The target was the DUF2507 domain-containing protein from Salibacterium, or possibly one domain of it: MNDFNYSLLRETLLPALLGTDEPDILYWGGRRIAREYKKETIEEMQVFFREAGWGDLALTSEKRKEMEFEMPLAREEKHLDRHLEAGFLAEQMEHLKNTSAETMVTEKRKRVLFHVYWD

The starting antibody Fv, numbered sequentially along each chain, was: VH: DVQLVESGGGLVQPGGSRKLSCAASGFLFFIYGMHWVRQAPEMGLEWVAYIRSDRERTYYGDTVKGRFTISRDNPKNTLFLQMTSLRSEDTAMYYCARTVGSPPPRSFFFGYWGQGTSVTVSS VL: NIMLTQSPSSLAVSAGERVTMSCKSTQSLEFGSGRKNSLAWYQQKPGQSPKLLIYWASKRESGVPDRFTGSGSGTDFTLTINSVQPEDLAVYYCHQGSRPSTFGGGTKLEIK

Computed backbone of the complex, before any changes:
């Protein structure tokens, strides 16, 4: 799939179809993707992000019941909702920790932060 | 328009059981976590229970844990609360509620409420 | 569990006056690196269900008039009504959205 095909689907079609429900639908979509592509390490998640064309995921903080990741954004990626990635991370963390996990998204100027936390 | 309609309340004896229903419409029910919140005349508002959209996570307030069970039928857009071992302090208006926006459970901000169904446990 | 204390428990003001009410929590409600606070304010008019006014401490819900403002962080939060209208007669509740979530005892606002 070339870059235009990815952009057409993710940047144009999905926002148009999903409207104001886009963040919530993408979040559960990301969880569903993670159930199909289970990962056993952070390194494997990072590889998946690159293979999926999502970006370069970096772990920046790890605590007993939470992790923080960041991912640089290209300038052309404005308007792209990142809850697909957030849902993927939440489900992978549920798998790794065998407990409930969720991901909160914070957008910055040139990066996105994923705050993953679990019970 | 989002609508939440509770039913199944009424008068019940202490120690009895009751099952409440909440019919949801106007939104994609299966992607949102759902809550029960109750309001007693003297006690104000109290969060009762939560069920995640996939039904794989449920949580209860301490006062109802072990006695109440939250469940959902996603194809039928219906939320349930099975109450058992009812006590006088369970007398309240019971509301079905949905959160605003993206769903980390720590963000239980209830943007949509039903009209409520009244449960009275008379001694 | 996180306890929320609201003050005052009730007050009466004239239309057009500025009202402030307080919500204090026993623990910090700050959450994540975005400095978000897991706190909401609800309005409940007589005979009605609660209505969300403010969430994330300061974000106004759609359709809520500009006169309603939420502020504060950490453990101390304030709801301000800049110019009270007769239809603002209600009980106002704060609510923290952690697990388990809890509500304050409410502040009853009356219009003279």
């Amino acid at each position: 799939m070339n870059d235009f095909n990815y952009s057409l689907l993710r940047e144009t079609l999905l926002p148009a179809l999903l409207g104001t429900d886009e963040p919530d639908i993408l979040y559960w979509g990301g969880r569903r993707i993670a159930r199909e592509y289970k990962k056993e390490t952070i390194e494997e998640m990072q590889v998946f992000f690159r293979e999926a064309g999502w970006g370069d995921l970096a772990l920046t903080s790890e605590k007993r019941k939470e992790m923080e990741f960041e991912m640089p954004l290209a300038r052309e990626e404005k308007h792209l909702d990142r809850h697909l990635e957030a849902g993927f991370l939440a489900e992978q963390m549920e798998h790794l920790k065998n407990t409930s996990a969720e991901t909160m998204v914070t957008e910055k100027r040139k990066r996105v932060l994923f705050h993953v936390y679990w019970d | 328009d989002v609508q939440l309609v509770e039913s199944g309340g009424g008068l019940v004896q202490p120690g009895g059981s009751r099952k409440l229903s909440c019919a949801a419409s106007g939104f994609l029910f299966f992607i949102y976590g759902m809550h029960w919140v109750r309001q007693a005349p003297e006690m104000g508002l109290e969060w009762v229970a939560y069920i995640r959209s996939d039904r794989e996570r449920t949580y209860y307030g301490d006062t109802v844990k072990g006695r109440f069970t939250i469940s959902r039928d996603n194809p039928k857009n219906t939320l349930f609360l099975q109450m058992t071992s009812l006590r006088s302090e369970d007398t309240a208006m019971y509301y079905c509620a949905r959160t605003v926006g993206s769903p980390p459970p720590r963000s239980f901000f209830f943007g949509y409420w039903g009209q409520g169904t009244s449960v009275t446990v008379s001694s | 569990n996180i306890m929320l204390t609201q003050s005052p428990s009730s007050l009466a003001v004239s239309a057009g006056e500025r009202v402030t009410m307080s919500c204090k929590s026993t623990q910090s409600l700050e959450f994540g690196s975005g400095r978000k606070n897991s706190l909401a304010w609800y309005q409940q008019k007589p005979g009605q269900s609660p209505k969300l006014l403010i969430y994330w401490a300061s974000k106004r819900e759609s359709g809520v008039p500009d006169r309603f403002t939420g502020s504060g962080s950490g453990t101390d939060f304030t709801l301000t009504i800049n110019s009270v209208q007769p239809e603002d007669l209600a009980v106002y509740y704060c609510h923290q959205g952690s697990r388990p979530s809890t509500f304050g005892g409410g502040t009853k606002l009356e219009i003279k």

All the structures and binding effects described here were computed, and none was measured.

## Step 1: Light Gly32Leu

Light Gly32, in CDR-L1, only grazed Met104 and His115 on the target's strands. The binder bearing Gly32Leu was predicted to hold the target better than the starting design. The leucine lay against target Met104, His115 and Tyr117, probably covering a largely nonpolar surface that glycine had left open. Some heavy-chain contacts lapsed, including the salt bridge from Arg52 to target Glu102, but on balance this became the working design.

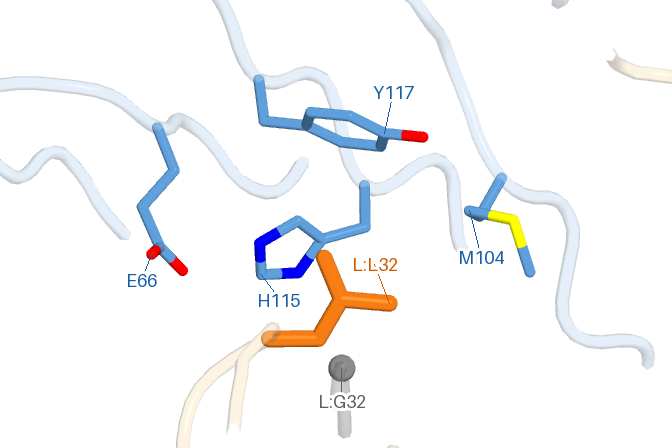
Light Gly32Leu with target Glu66, Met104, His115 and Tyr117, showing the old side chain in gray, the new one in orange and the target's residues in blue. Throughout, dashed lines are the polar contacts of just the one model drawn; the text goes by what most predictions agree on, which may be fewer bonds.

## Step 2: Light Gly34Leu

Further along the same loop, light Gly34 had no lasting contact with the target. With leucine in its place, predicted affinity fell sharply. Leu34 reached target Met104, but across the interface heavy Tyr32 and Ser102 lost contacts with target Asp24. The loop may have needed glycine's backbone freedom, or the added bulk may have tilted the binder. Gly34 was retained.

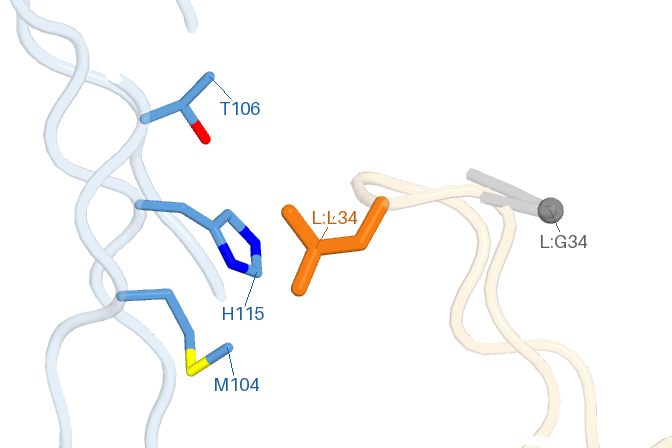
Light Gly34Leu with target Met104, Thr106 and His115, the old binder superimposed on the new pose.

## Step 3: Heavy Tyr32Ile

Heavy Tyr32, in CDR-H1, rested against the target's helical Asp24 and hydrogen-bonded to it. Incorporating Tyr32Ile was predicted to leave affinity about the same. Isoleucine still touched Asp24 but had no hydroxyl for the bond, and heavy Ser102 also let go of that aspartate. These hydrogen bonds were apparently worth little, perhaps because water could replace them. The tyrosine stayed.

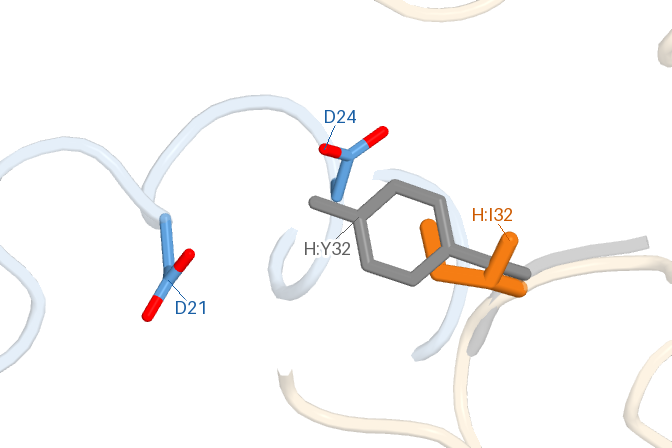
Heavy Tyr32Ile with target Asp21 and Asp24.

## Step 4: Heavy Gly101Asp

Heavy Gly101, in CDR-H3, brushed target Asp24. For Gly101Asp, binding was expected to fall. The new aspartate found no steady partner, heavy Tyr32 no longer leaned on Asp24, and heavy Ser102 lost its backbone hydrogen bond there. Repulsion between neighboring carboxylates was a plausible cause, although losing glycine could also have strained the loop. The change was dropped.

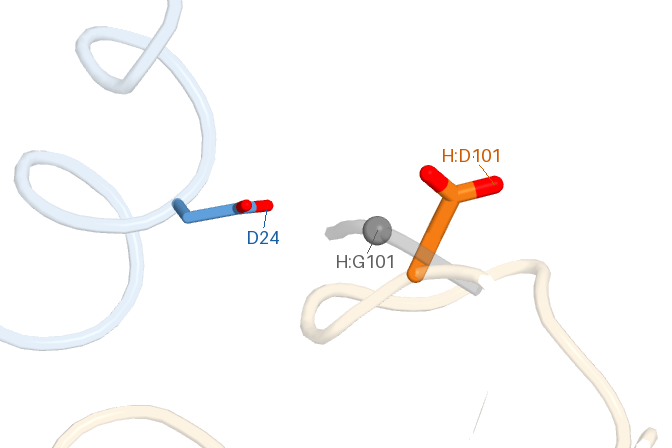
Heavy Gly101Asp with target Asp24.

## Step 5: Heavy Ile31Gly

Heavy Ile31, in CDR-H1, sat against Asp24, Ile25 and Trp28 on a target helix. Introduced into the working design, Ile31Gly produced a predicted gain in binding. Glycine only skimmed those residues, but its neighbors engaged: the heavy Leu28 backbone and heavy Tyr32 hydrogen-bonded to target Asp21, and heavy Phe30 met target Ile25. The branched side chain had probably been propping the loop away from the helix. Although heavy Ser102 lost its hold on Asp24, the change was carried forward.

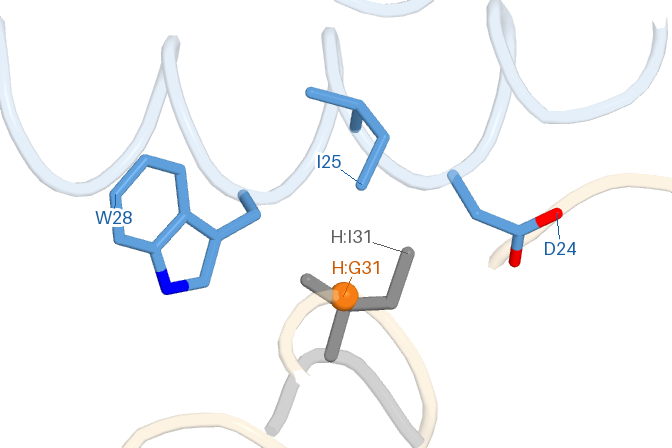
Heavy Ile31Gly with target Asp24, Ile25 and Trp28.

## Step 6: Heavy Pro104Thr

Heavy Pro104, in CDR-H3, touched both the target's helical Tyr27 and its strand residues Glu102, Thr103 and Met104. With Pro104Thr, computed binding stayed roughly level. Threonine kept only Glu102 and Met104, and heavy Pro103 slipped off target Pro23 and Asp24, while heavy Arg52 gained a salt bridge to target Glu91. The gains and losses may have canceled, and the proline ring seemed dispensable. The working design was unchanged.

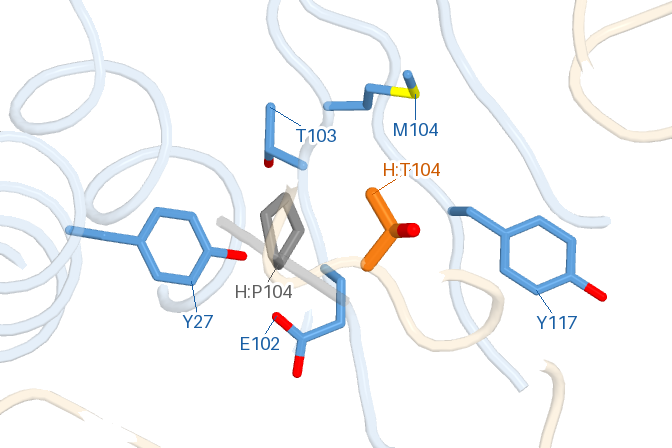
Heavy Pro104Thr with target Tyr27, Glu102, Thr103, Met104 and Tyr117.

## Step 7: Heavy Arg52Ser

Heavy Arg52, in CDR-H2, formed a salt bridge with target Glu94, but it also pressed against target Arg31 and lay near the equally positive Arg35. The binder bearing Arg52Ser was predicted to grip the target far more weakly than the working design. Serine made no sustained contact, and heavy Arg57 left target Ser100 and came near Arg31. New contacts from heavy Ser53 and Asp54 to target Trp28 did not compensate. Arginine's reach and its pairing with glutamate probably outweighed the nearby like charges, and it was kept.

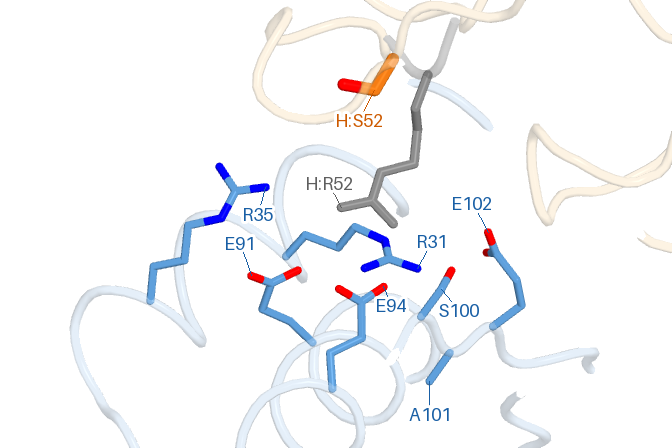
Heavy Arg52Ser with target Arg31, Arg35, Glu91, Glu94, Ser100, Ala101 and Glu102.

## Step 8: Heavy Pro104Gly

Heavy Pro104 still lay against target Tyr27, Glu102, Thr103 and Met104. When glycine replaced it, predicted affinity rose. Gly104 made only glancing contact, but heavy Pro105 settled onto target Thr103 and Met104, and heavy Arg52 paired with target Glu91. Threonine had brought that same salt bridge without benefit, so the likelier explanation was that glycine's small size and flexibility let Pro105 seat itself. Some polar contacts went, including the salt bridge from light Arg35 to target Glu68. The change joined the working design.

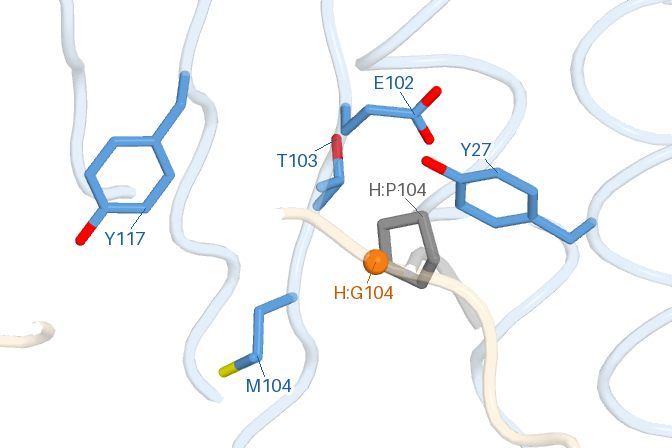
Heavy Pro104Gly with target Tyr27, Glu102, Thr103, Met104 and Tyr117.

## Step 9: Heavy Pro105Ala

Heavy Pro105 now lay across target Glu102, Thr103, Met104 and Tyr117. Incorporating Pro105Ala was predicted to reduce affinity. Alanine reached only Met104, and CDR-H1 lost its hydrogen bonds to target Asp21 and its Phe30 contact with target Ile25, even as CDR-H2 gained contacts with target Trp28. The proline ring probably supplied both a broad nonpolar surface and stiffness that helped set the binder's position. Pro105 remained.

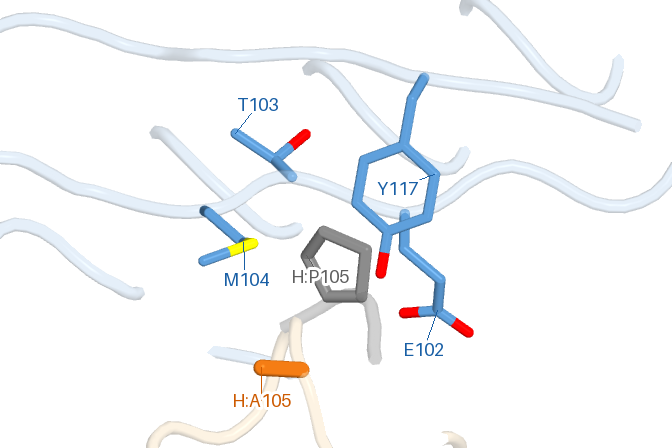
Heavy Pro105Ala with target Glu102, Thr103, Met104 and Tyr117.

## Step 10: Heavy Arg98Lys

Heavy Arg98, at the base of CDR-H3, had no consistent contact with the target. For Arg98Lys, binding was expected to hold about steady. Lysine likewise stayed clear, and heavy Tyr32 regained a hydrogen bond to target Asp24 without evident benefit. A swap that preserved charge outside the contact surface probably disturbed little. It was not adopted.

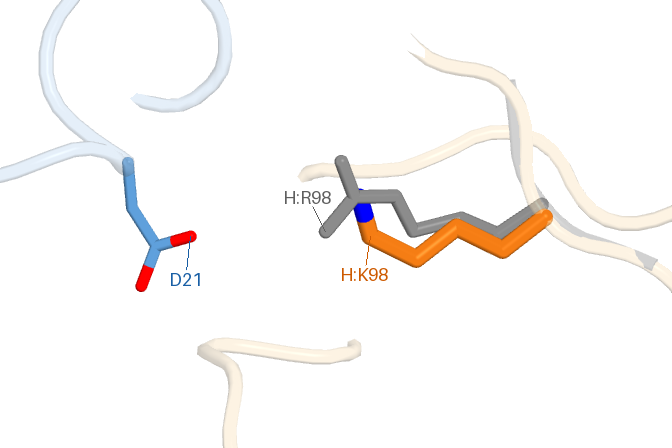
Heavy Arg98Lys with target Asp21.

## Step 11: Heavy Ser102Gly

By now heavy Ser102, in CDR-H3, no longer touched the target reliably. Introduced into the working design, Ser102Gly produced no clear change in predicted binding. The glycine backbone hydrogen-bonded to target Asp24, but that bond seemed worth little, perhaps offset by the cost of ordering a floppier loop. Serine was left in place.

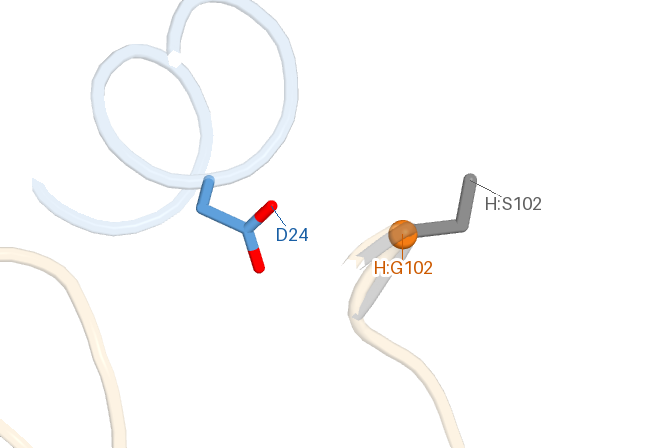
Heavy Ser102Gly with target Asp24.

## Step 12: Heavy Gly104Arg

Heavy Gly104 lightly touched target Tyr27, Glu102 and Thr103. With Gly104Arg, computed binding went down. The arginine lay against target Met104, while heavy Pro105 lost both Thr103 and Met104. Gains elsewhere, including a salt bridge from heavy Arg52 to target Glu102, did not make up the difference. Like proline and threonine before it, arginine seemed to keep Pro105 from seating fully. Glycine stayed.

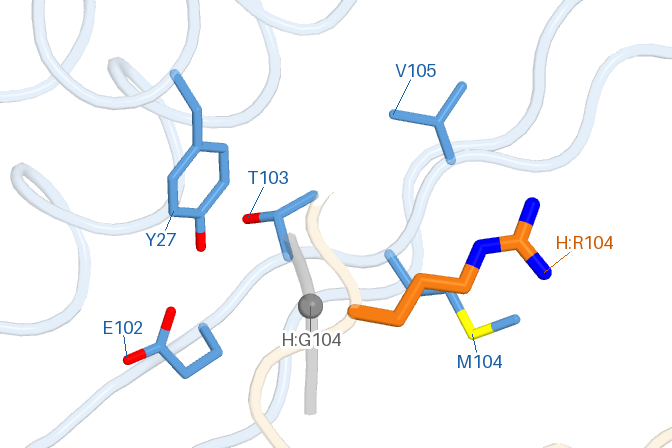
Heavy Gly104Arg with target Tyr27, Glu102, Thr103, Met104 and Val105.

## Step 13: Light Leu32Phe

Light Leu32 was nestled against target Met104 and His115. The binder bearing Leu32Phe was predicted to bind about as well as the working design. Phenylalanine touched the same residues, which suggested that the site rewarded nonpolar cover but offered nothing extra for an aromatic ring. Leucine was retained.

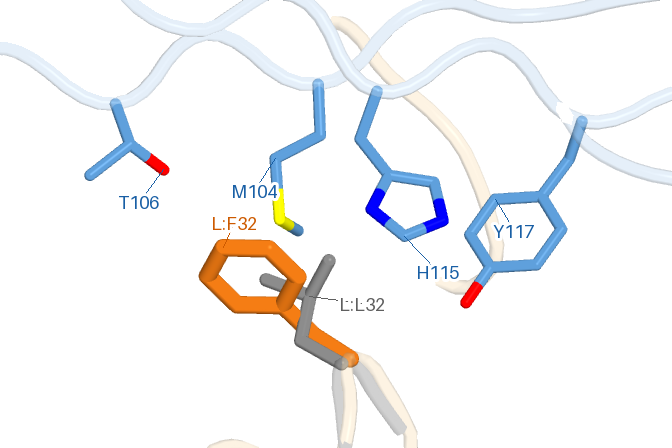
Light Leu32Phe with target Met104, Thr106, His115 and Tyr117.

## Step 14: Heavy Gly31Ile

Heavy Gly31 made only faint contact with target Asp24, Ile25 and Trp28. When the original isoleucine was put back, predicted affinity dropped steeply. Ile31 again pressed against those residues, but heavy Leu28 lost target Asp21, hydrogen bond included, and heavy Phe30 lost target Ile25. This mirrored step 5 and supported the idea that bulk here held the rest of CDR-H1 off the helix. The reversal was discarded.

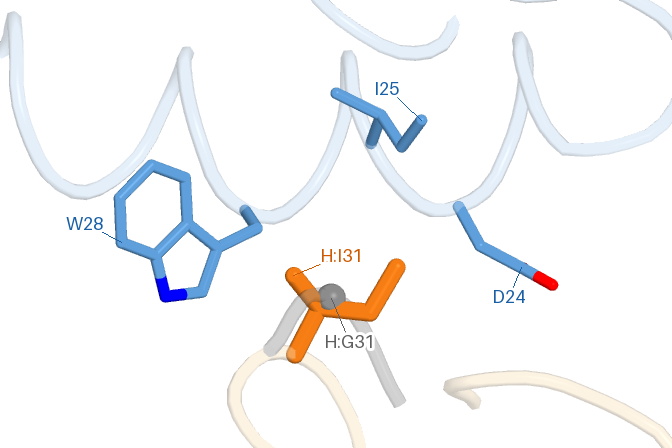
Heavy Gly31Ile with target Asp24, Ile25 and Trp28.

## The resulting design

The best design carried light Gly32Leu + heavy Ile31Gly + heavy Pro104Gly. It was predicted to bind far better than the start, with a confidently modelled interface.

Its sequence was: VH: DVQLVESGGGLVQPGGSRKLSCAASGFLFFGYGMHWVRQAPEMGLEWVAYIRSDRERTYYGDTVKGRFTISRDNPKNTLFLQMTSLRSEDTAMYYCARTVGSPGPRSFFFGYWGQGTSVTVSS VL: NIMLTQSPSSLAVSAGERVTMSCKSTQSLEFLSGRKNSLAWYQQKPGQSPKLLIYWASKRESGVPDRFTGSGSGTDFTLTINSVQPEDLAVYYCHQGSRPSTFGGGTKLEIK

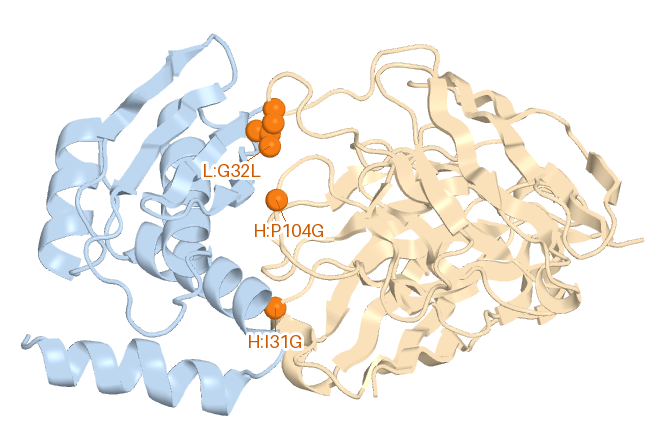
The whole final complex, with the target in pale blue, the binder in pale orange and the side chains that differ from the start as orange spheres.

## What the predictions favored

On the target's strands, the predictions favored nonpolar cover around Met104, His115 and Tyr117: leucine or phenylalanine at light 32, and proline at heavy 105. Light Phe31 and Trp56 also touched this patch but were never varied. Among the target's charged helical residues, they favored a long, positive side chain at heavy 52, where arginine paired with Glu91 and Glu94. Salt bridges from heavy Asp54, heavy Arg57 and light Arg99 to target Arg35, Glu94 and Asp119, respectively, were present but untested.

They also favored glycine at heavy 31 and 104, apparently making room for heavy Leu28, Phe30 and Tyr32 along the target's Asp21 to Trp28 helix and for heavy Pro105 on the strands. Hydrogen bonds to target Asp24 seemed to matter little. The things to avoid were bulk at heavy 31, heavy 104 or light 34, an acid at heavy 101 near target Asp24, and trimming heavy Arg52 or Pro105.